Scientist: The target is a bacterial tRNA-specific adenosine deaminase: MNNHKKPLAATNNVEAAGENDKRWMRLALNQAHKAAAAGETPIGAVVVHAGRVIGRGYNRRETRHDATEHAEIMAIRQASRYLKSWRLTDCELFVTLEPCLMCAGALINARIRRVVYAAADPKGGACGSVVSAQSLPLFHEIICEPGPFATESAELLRAFFKALRTRDRERGSSGQRRKQSLTGQKPISAVTKFLTIDQQEKTHGNN

The starting binder is a nanobody, numbered sequentially rather than by an antibody scheme: QVQLVESGGGLVQPGRSLRLSCAASGYTGDIFVMAWYRQAPGKQRELVASIVIVGFTLYADSVKGRFTISRDNGKNTVYLQMNSLKPEDTAVYYCNVPLNDYWGQGTQVTVSS

Predicted structure:
């Protein structure tokens, strides 16, 4: 509480904090667009410490063939390398989609002080939607808050999942996009179906 | 069946401009993201620019400030305006739809005196 914190500006701290949150969430949205350009679910995150971005991440599950390659995980790994510490004390994470249970747990383990998310995730969010990880009586108390650009983030995700459903229907109508037996085709991500926000059925993809 | 057709490549002198176009046909609805890649002789293919349906753009560092990606509403067409061309921009330029892994045939851009 009383260690190393930069002196507080004498001005209106609520407005300054709000402007900083918008800046950091914009950078997280830039990371989400990198995921989009790679054909990944467009989710992005940044870790901020002392007014500086020290970690960036975007979703890479398909590219890395790894169900744990979420934006938050990539961002806290980079931040830990930057600080040369697994403890991300006094760090804040900005992410374009409410963290899932895995990521909320990872952020608590990393000692992140505050998580700010743009779009809520009614199907998998662990910062208030499905469960509230921040309310569990754990060894570290983490603040989870909604932040700016919820509509922009949700619109981007909605457009992505609409396109993904169209792709999947075309593949399903043909009985499968040419079976994988010979060509080494990239698989359709089960996690992508799990994140279908307009969804008509539960498809748990994360395993 | 989806087809991606690039056009607008050619031979130009350094410092000049070219405009590439890529038309996607056979799609139902809007394409979420369209991208330009390039491949120079002896090099790996690299992302040049991409544009998401909501208008957000991403550029490789080597082309920022010189190249502009845009798309035409309703035509599923993406453009790459390439200004201040350098010999290092010489490559085959490919149109790509990343989500579906669709690729065009490519168009050659050569920047040479």
């Amino acid at each position: 509480m009383n260690n190393h914190k930069k002196p507080l500006a004498a001005t209106n701290n609520v407005e300054a904090a709000g402007e900083n949150d918008k800046r950091w969430m914009r950078l997280a949205l830039n990371q989400a667009h990198k995921a989009a350009a790679a054909g990944e679910t467009p989710i992005g995150a940044v870790v901020v410490h002392a007014g500086r971005v020290i970690g960036r991440g975007y979703n890479r599950r398909e590219t890395r063939h790894d169900a744990t390659e979420h934006a938050e995980i990539m961002a806290i790994r980079q931040a830990s390398r930057y600080l040369k510490s697994w403890r991300l004390t006094d760090c804040e994470l900005f992410v374009t989609l409410e963290p899932c249970l895995m990521c909320a747990g990872a952020l608590i383990n990393a000692r992140i002080r505050r998580v700010v998310y743009a779009a809520a995730d009614p199907k998998g969010g662990a910062c208030g939607s499905v469960v509230s990880a921040q309310s569990l009586p754990l060894f570290h108390e983490i603040i989870c808050e909604p932040g700016p650009f919820a509509t922009e983030s949700a619109e981007l995700l909605r457009a992505f999942f609409k396109a993904l459903r169209t792709r999947d229907r075309e593949r399903g109508s043909s009985g499968q996009r040419r079976k994988q037996s010979l060509t080494g085709q990239k698989p359709i991500s089960a996690v992508t179906k799990f994140l279908t926000i307009d969804q008509q059925e539960k498809t748990h993809g994360n395993n | 069946q989806v087809q991606l057709v690039e056009s607008g490549g050619g031979l130009v002198q350094p410092g000049r401009s070219l405009r590439l176009s890529c038309a996607a046909s056979g799609y139902t609805g809007d394409i979420f993201v369209m991208a330009w890649y390039r491949q120079a002789p002896g090099k790996q293919r690299e992302l040049v620019a991409s544009i998401v349906i909501v208008g957000f753009t991403l550029y490789a560092d080597s082309v920022k400030g010189r190249f502009t990606i845009s798309r035409d509403n309703g035509k599923n067409t993406v453009y790459l305006q390439m200004n201040s061309l350098k010999p290092e921009d010489t490559a085959v330029y490919y149109c790509n739809v990343p989500l579906n892994d669709y690729w065009g045939q490519g168009t050659q851009v050569t920047v040479s005196s």

How does it sit?

Colleague: Against target helices. In CDR1, binder F32 meets a hydrophobic patch around target A159 and F160. CDR2 lies by target H33, and CDR3 reaches target A37 and R167. These structures, and every verdict on binding, are computed predictions rather than measurements.

Scientist: Binder F56 touches target N30 and H33, and binder L58 target K34. Binder L99 covers target F160, A163, L164 and R167, the last shared with binder N100. What happens with F to Y at position 56, L to A at 58, L to G at 99 and N to R at 100?

Colleague: Predicted binding gets much weaker, with no reliable pose. Trimming two leucines may cost hydrophobic contact, but no substitution can be singled out.

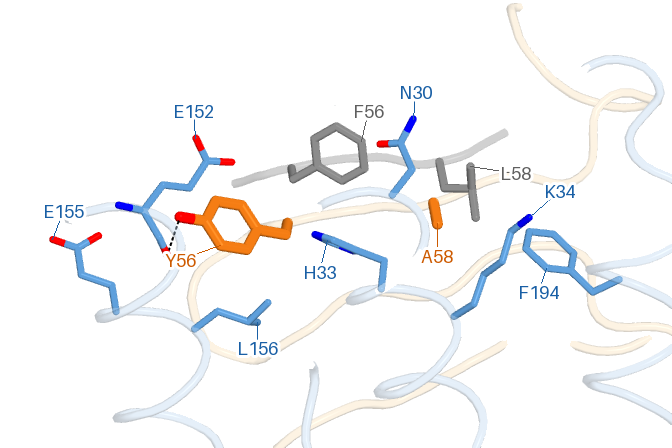
F to Y at 56 and L to A at 58 near target N30, H33 and K34, with old side chains gray, new ones orange and target residues blue. These views use one predicted model apiece and draw its polar contacts as dashes; some don't hold up in repeat predictions, and the text doesn't count them.

Scientist: Binder L99 also hydrogen-bonds through its backbone to target R167. Would L to R at position 99 alone mature affinity?

Colleague: No, predicted affinity erodes sharply, and the placement becomes uncertain. In this setting, arginine may suit neither the nonpolar patch nor the positive charge of target R167.

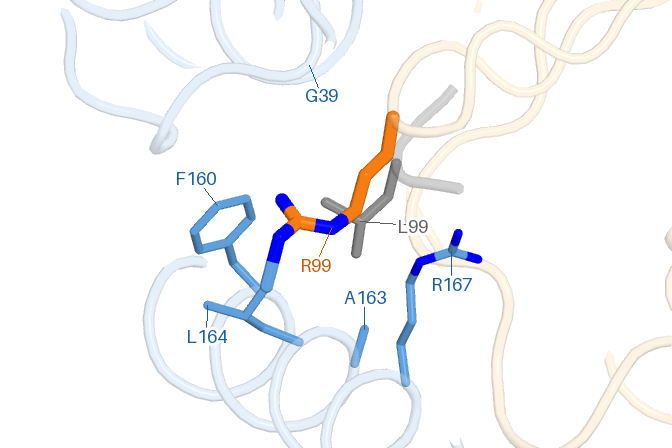
L to R at 99 beside target F160, A163, L164 and R167.

Scientist: Return to those four starting residues. True or false: F to R at position 56, L to W at 58, L to E at 99 and N to Q at 100 change binding very little.

Colleague: False; modelled binding deteriorates badly, and no clear pose emerges. Charges replace two hydrophobic contacts, a plausible cost. The starting design remains the reference.

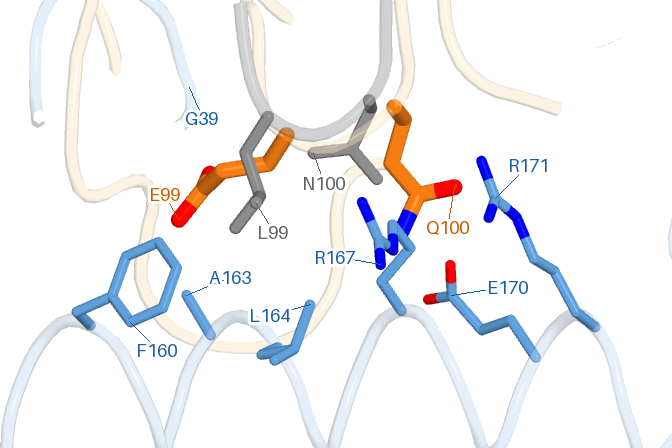
L to E at 99 and N to Q at 100, overlaid on the earlier pose near target L164 and R167.

Scientist: Binder F32 rests against target A36, L156, A159, F160 and A163. Is F to L at position 32 a gain or a loss?

Colleague: A predicted gain, and this mutant becomes the reference. Leucine keeps target A159 and F160. The nanobody shifts, bringing its V33 onto target A36 and A37 and its S50 onto target H33. The smaller side chain may let neighbours settle closer.

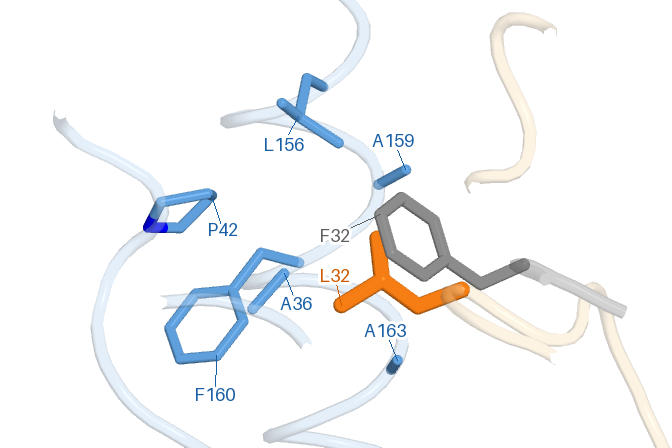
F to L at 32 among target A36, A159 and F160.

Scientist: Binder F56 now lies against target R26, L29 and E152. What does F to M at position 56 do to the strength of the complex?

Colleague: It is predicted to weaken it. Methionine touches target L29 and L156, with a backbone hydrogen bond to H33, but the pose moves and binder V54 leaves target E155 and L156. The phenyl ring may position this loop better.

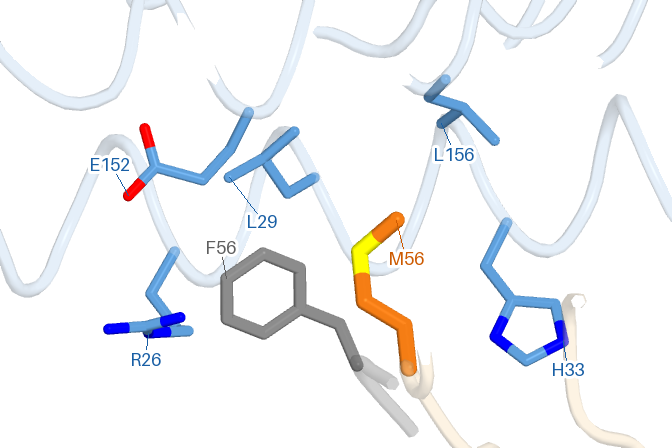
F to M at 56 with target R26, L29, H33, E152 and L156.

Scientist: Binder D30 forms a salt bridge with target K162. Would D to K at position 30 help or hurt?

Colleague: Help, by prediction, so it joins the reference. Lysine finds no lasting partner, but the pose adjusts and binder F56 gains target F149. That repositioning may outweigh the salt bridge.

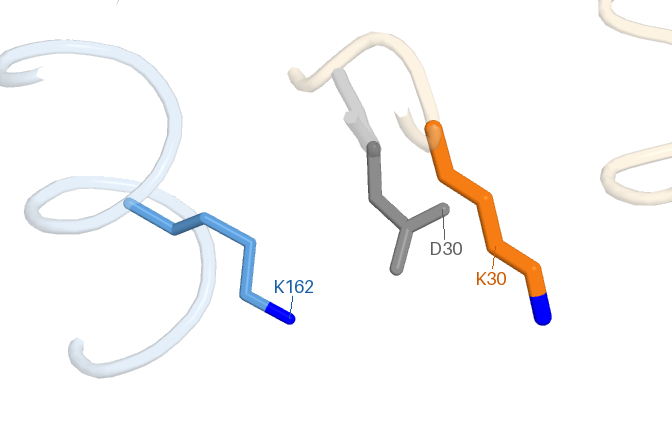
D to K at 30 near target K162.

Scientist: In this reference, binder L99 touches target A163 and R167. What happens if we go with L to R at position 99 here?

Colleague: Predicted binding gets far weaker, with no dependable pose. The substitutions at 30 and 32 apparently aren't enough to accommodate arginine.

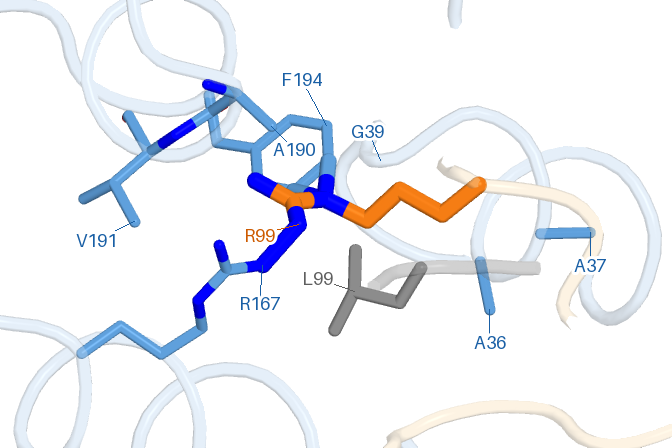
L to R at 99 near target A37, G39 and R167.

Scientist: Binder S50 hydrogen-bonds to target H33, and binder V52 touches target H33 and L156. Would S to L at position 50 and V to N at 52, with F to H at 56 and L to Y at 99, mature affinity?

Colleague: No, expected affinity falls steeply, and the pose is unresolved. Losing serine's hydroxyl and making position 52 polar could both matter, though neither is isolated.

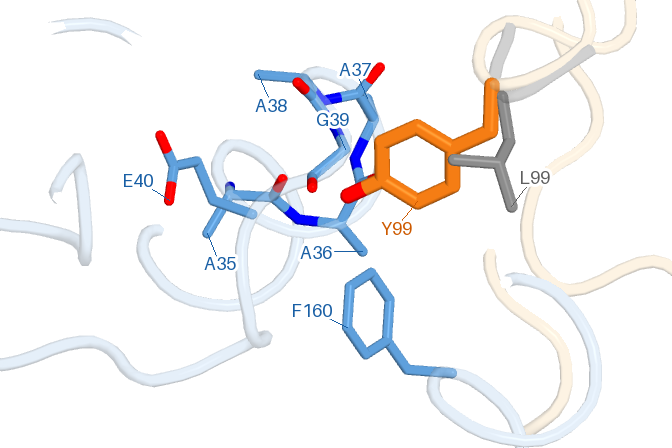
L to Y at 99, overlaid on the earlier pose near target A37, G39 and F160.

Scientist: Binder D101 has no persistent target contact. True or false: D to W at position 101 changes binding very little.

Colleague: False; predicted binding deteriorates greatly. Tryptophan only grazes target Q180, P187 and I188, while binder L99 trades target R167 for F160 in a shifted pose. The aspartate may help arrange CDR3.

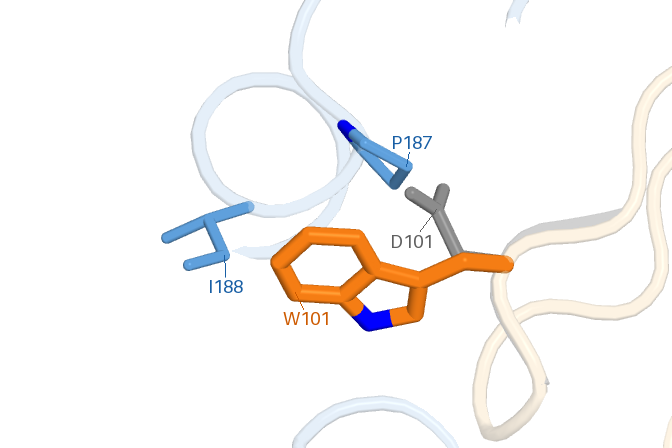
D to W at 101 near target P187 and I188, with the old binder overlaid on the new pose.

Scientist: At that same aspartate, is D to L at position 101 a gain or a loss?

Colleague: A large predicted loss. Leucine reaches target A163 and R167, but binder L99 makes the same trade, and binder V33 and P98 lose target A36 and A37 respectively. The new contacts seem to displace more useful ones.

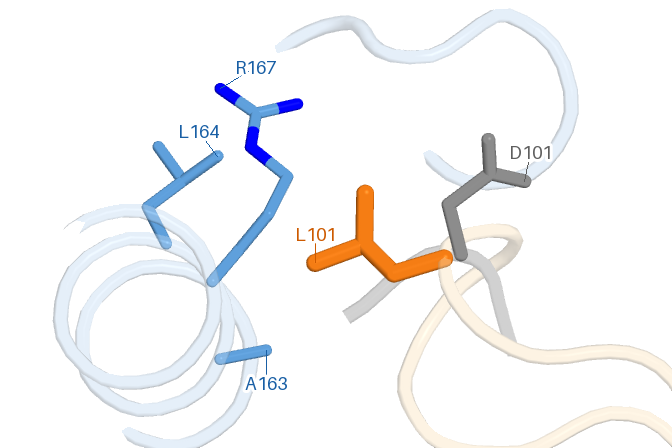
D to L at 101 near target A163 and R167, with the old binder overlaid on the new pose.

Scientist: Binder T57 brushes target N30 and H33, binder P98 touches target A37, and binder Y102 hydrogen-bonds to target E170. What do T to H at position 57, P to W at 98, L to D at 99 and Y to R at 102 do to the complex?

Colleague: They weaken it severely in the prediction. With no trustworthy pose, contacts can't tell us which is responsible.

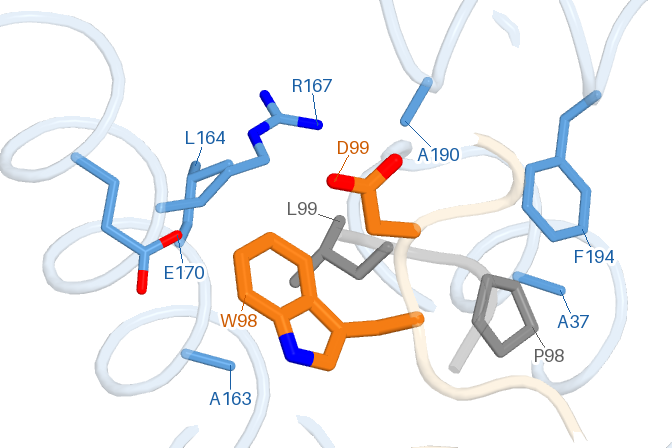
P to W at 98 and L to D at 99, overlaid on the earlier pose near target A37, A163 and R167.

Scientist: Binder I51 only skims target H33. Would I to N at position 51 help or hurt?

Colleague: It is expected to hurt considerably, leaving no settled pose. This isoleucine usually faces a nanobody's core, so a polar replacement might unsettle CDR2.

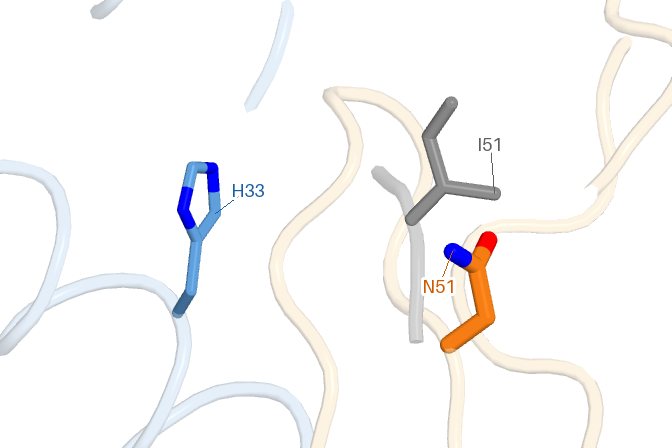
I to N at 51 near target H33.

Scientist: Binder P98 sits on target A37. What happens with P to A at position 98?

Colleague: Modelled binding gets much weaker. Alanine still touches target A37, so contacts don't explain it; proline's rigidity may matter.

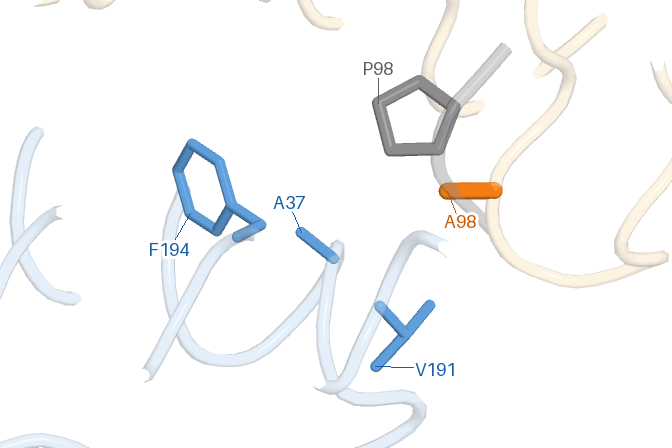
P to A at 98 beside target A37.

Scientist: Binder V52 leans on target H33 and L156. Would V to G at position 52 mature affinity?

Colleague: No, computed affinity drops heavily, with no convincing placement. Glycine removes the hydrophobic side chain and probably loosens the backbone.

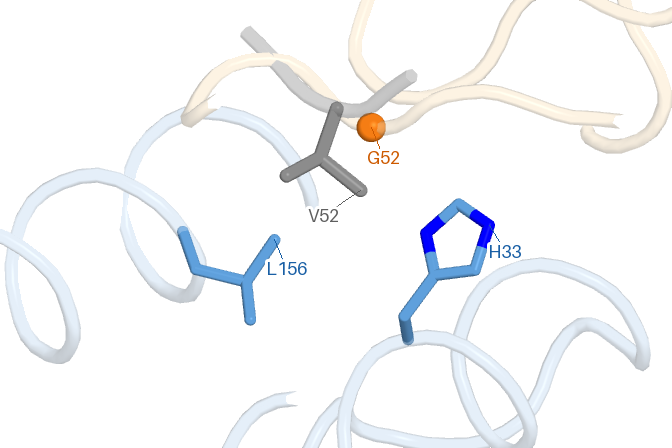
V to G at 52 beside target H33 and L156.

Scientist: Binder F56 contacts target R26, L29, F149 and E152. True or false: F to W at position 56 changes binding very little.

Colleague: False; predicted binding is far worse. Tryptophan retains those partners except target F149, suggesting that ring size and shape matter. The reference still carries only the substitutions at 30 and 32.

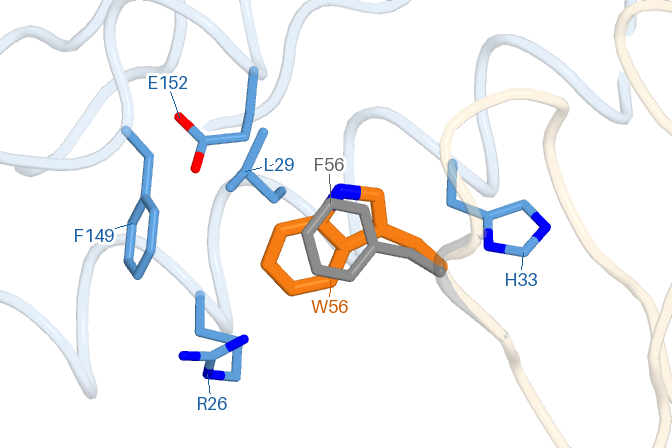
F to W at 56 near target R26, L29, F149 and E152, with the old binder overlaid on the new pose.

Scientist: Binder T28 and K30 lack stable contacts. Binder V52 touches target H33 and L156, and binder L99 target A163 and R167. Is T to I at position 28, K to P at 30, V to I at 52 and L to R at 99 a gain or a loss?

Colleague: A predicted gain, and all four are kept. In a shifted pose, binder I28 meets target T166 and E170, binder P30 meets target A159, K162 and A163, and binder I52 and V33 touch target H33. Binder R99 makes a backbone-to-backbone hydrogen bond with target A37 and touches G39, though the like charge of target R167 is close. Binder L58 loses target K34, and binder Y102 its bond to target E170. The added CDR1 packing may offset these costs, but the credit belongs to the combination.

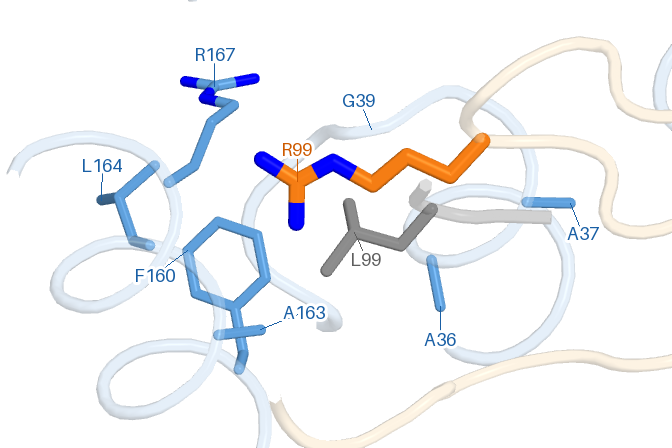
L to R at 99 among target A37, G39 and R167.

Scientist: Which design is best overall?

Colleague: That mutant, predicted to bind far better than the start, with a confidently modelled interface: QVQLVESGGGLVQPGRSLRLSCAASGYIGPILVMAWYRQAPGKQRELVASIIIVGFTLYADSVKGRFTISRDNGKNTVYLQMNSLKPEDTAVYYCNVPRNDYWGQGTQVTVSS

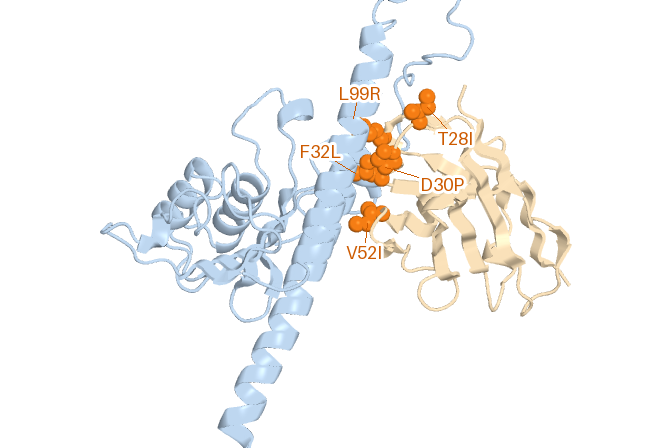
The final complex, with the target pale blue, the binder pale orange and side chains differing from the start as orange spheres.

Scientist: What does this target want from a binder?

Colleague: The predictions favor compact hydrophobic side chains along its helices. Binder I28, P30 and L32 cover the stretch from target A159 to E170, while binder V33 and P98 cover target A37. Around target H33, they favor a hydrogen-bonding serine at binder position 50 and valine or isoleucine at 52. At 56, phenylalanine suits target L29 and F149 better than methionine or tryptophan does.

They disfavor asparagine at binder position 51, glycine at 52, alanine at 98 and large hydrophobic residues at 101. At 99 they prefer leucine to arginine as a lone substitution; arginine appears in an improved design only alongside the changes at 28, 30 and 52.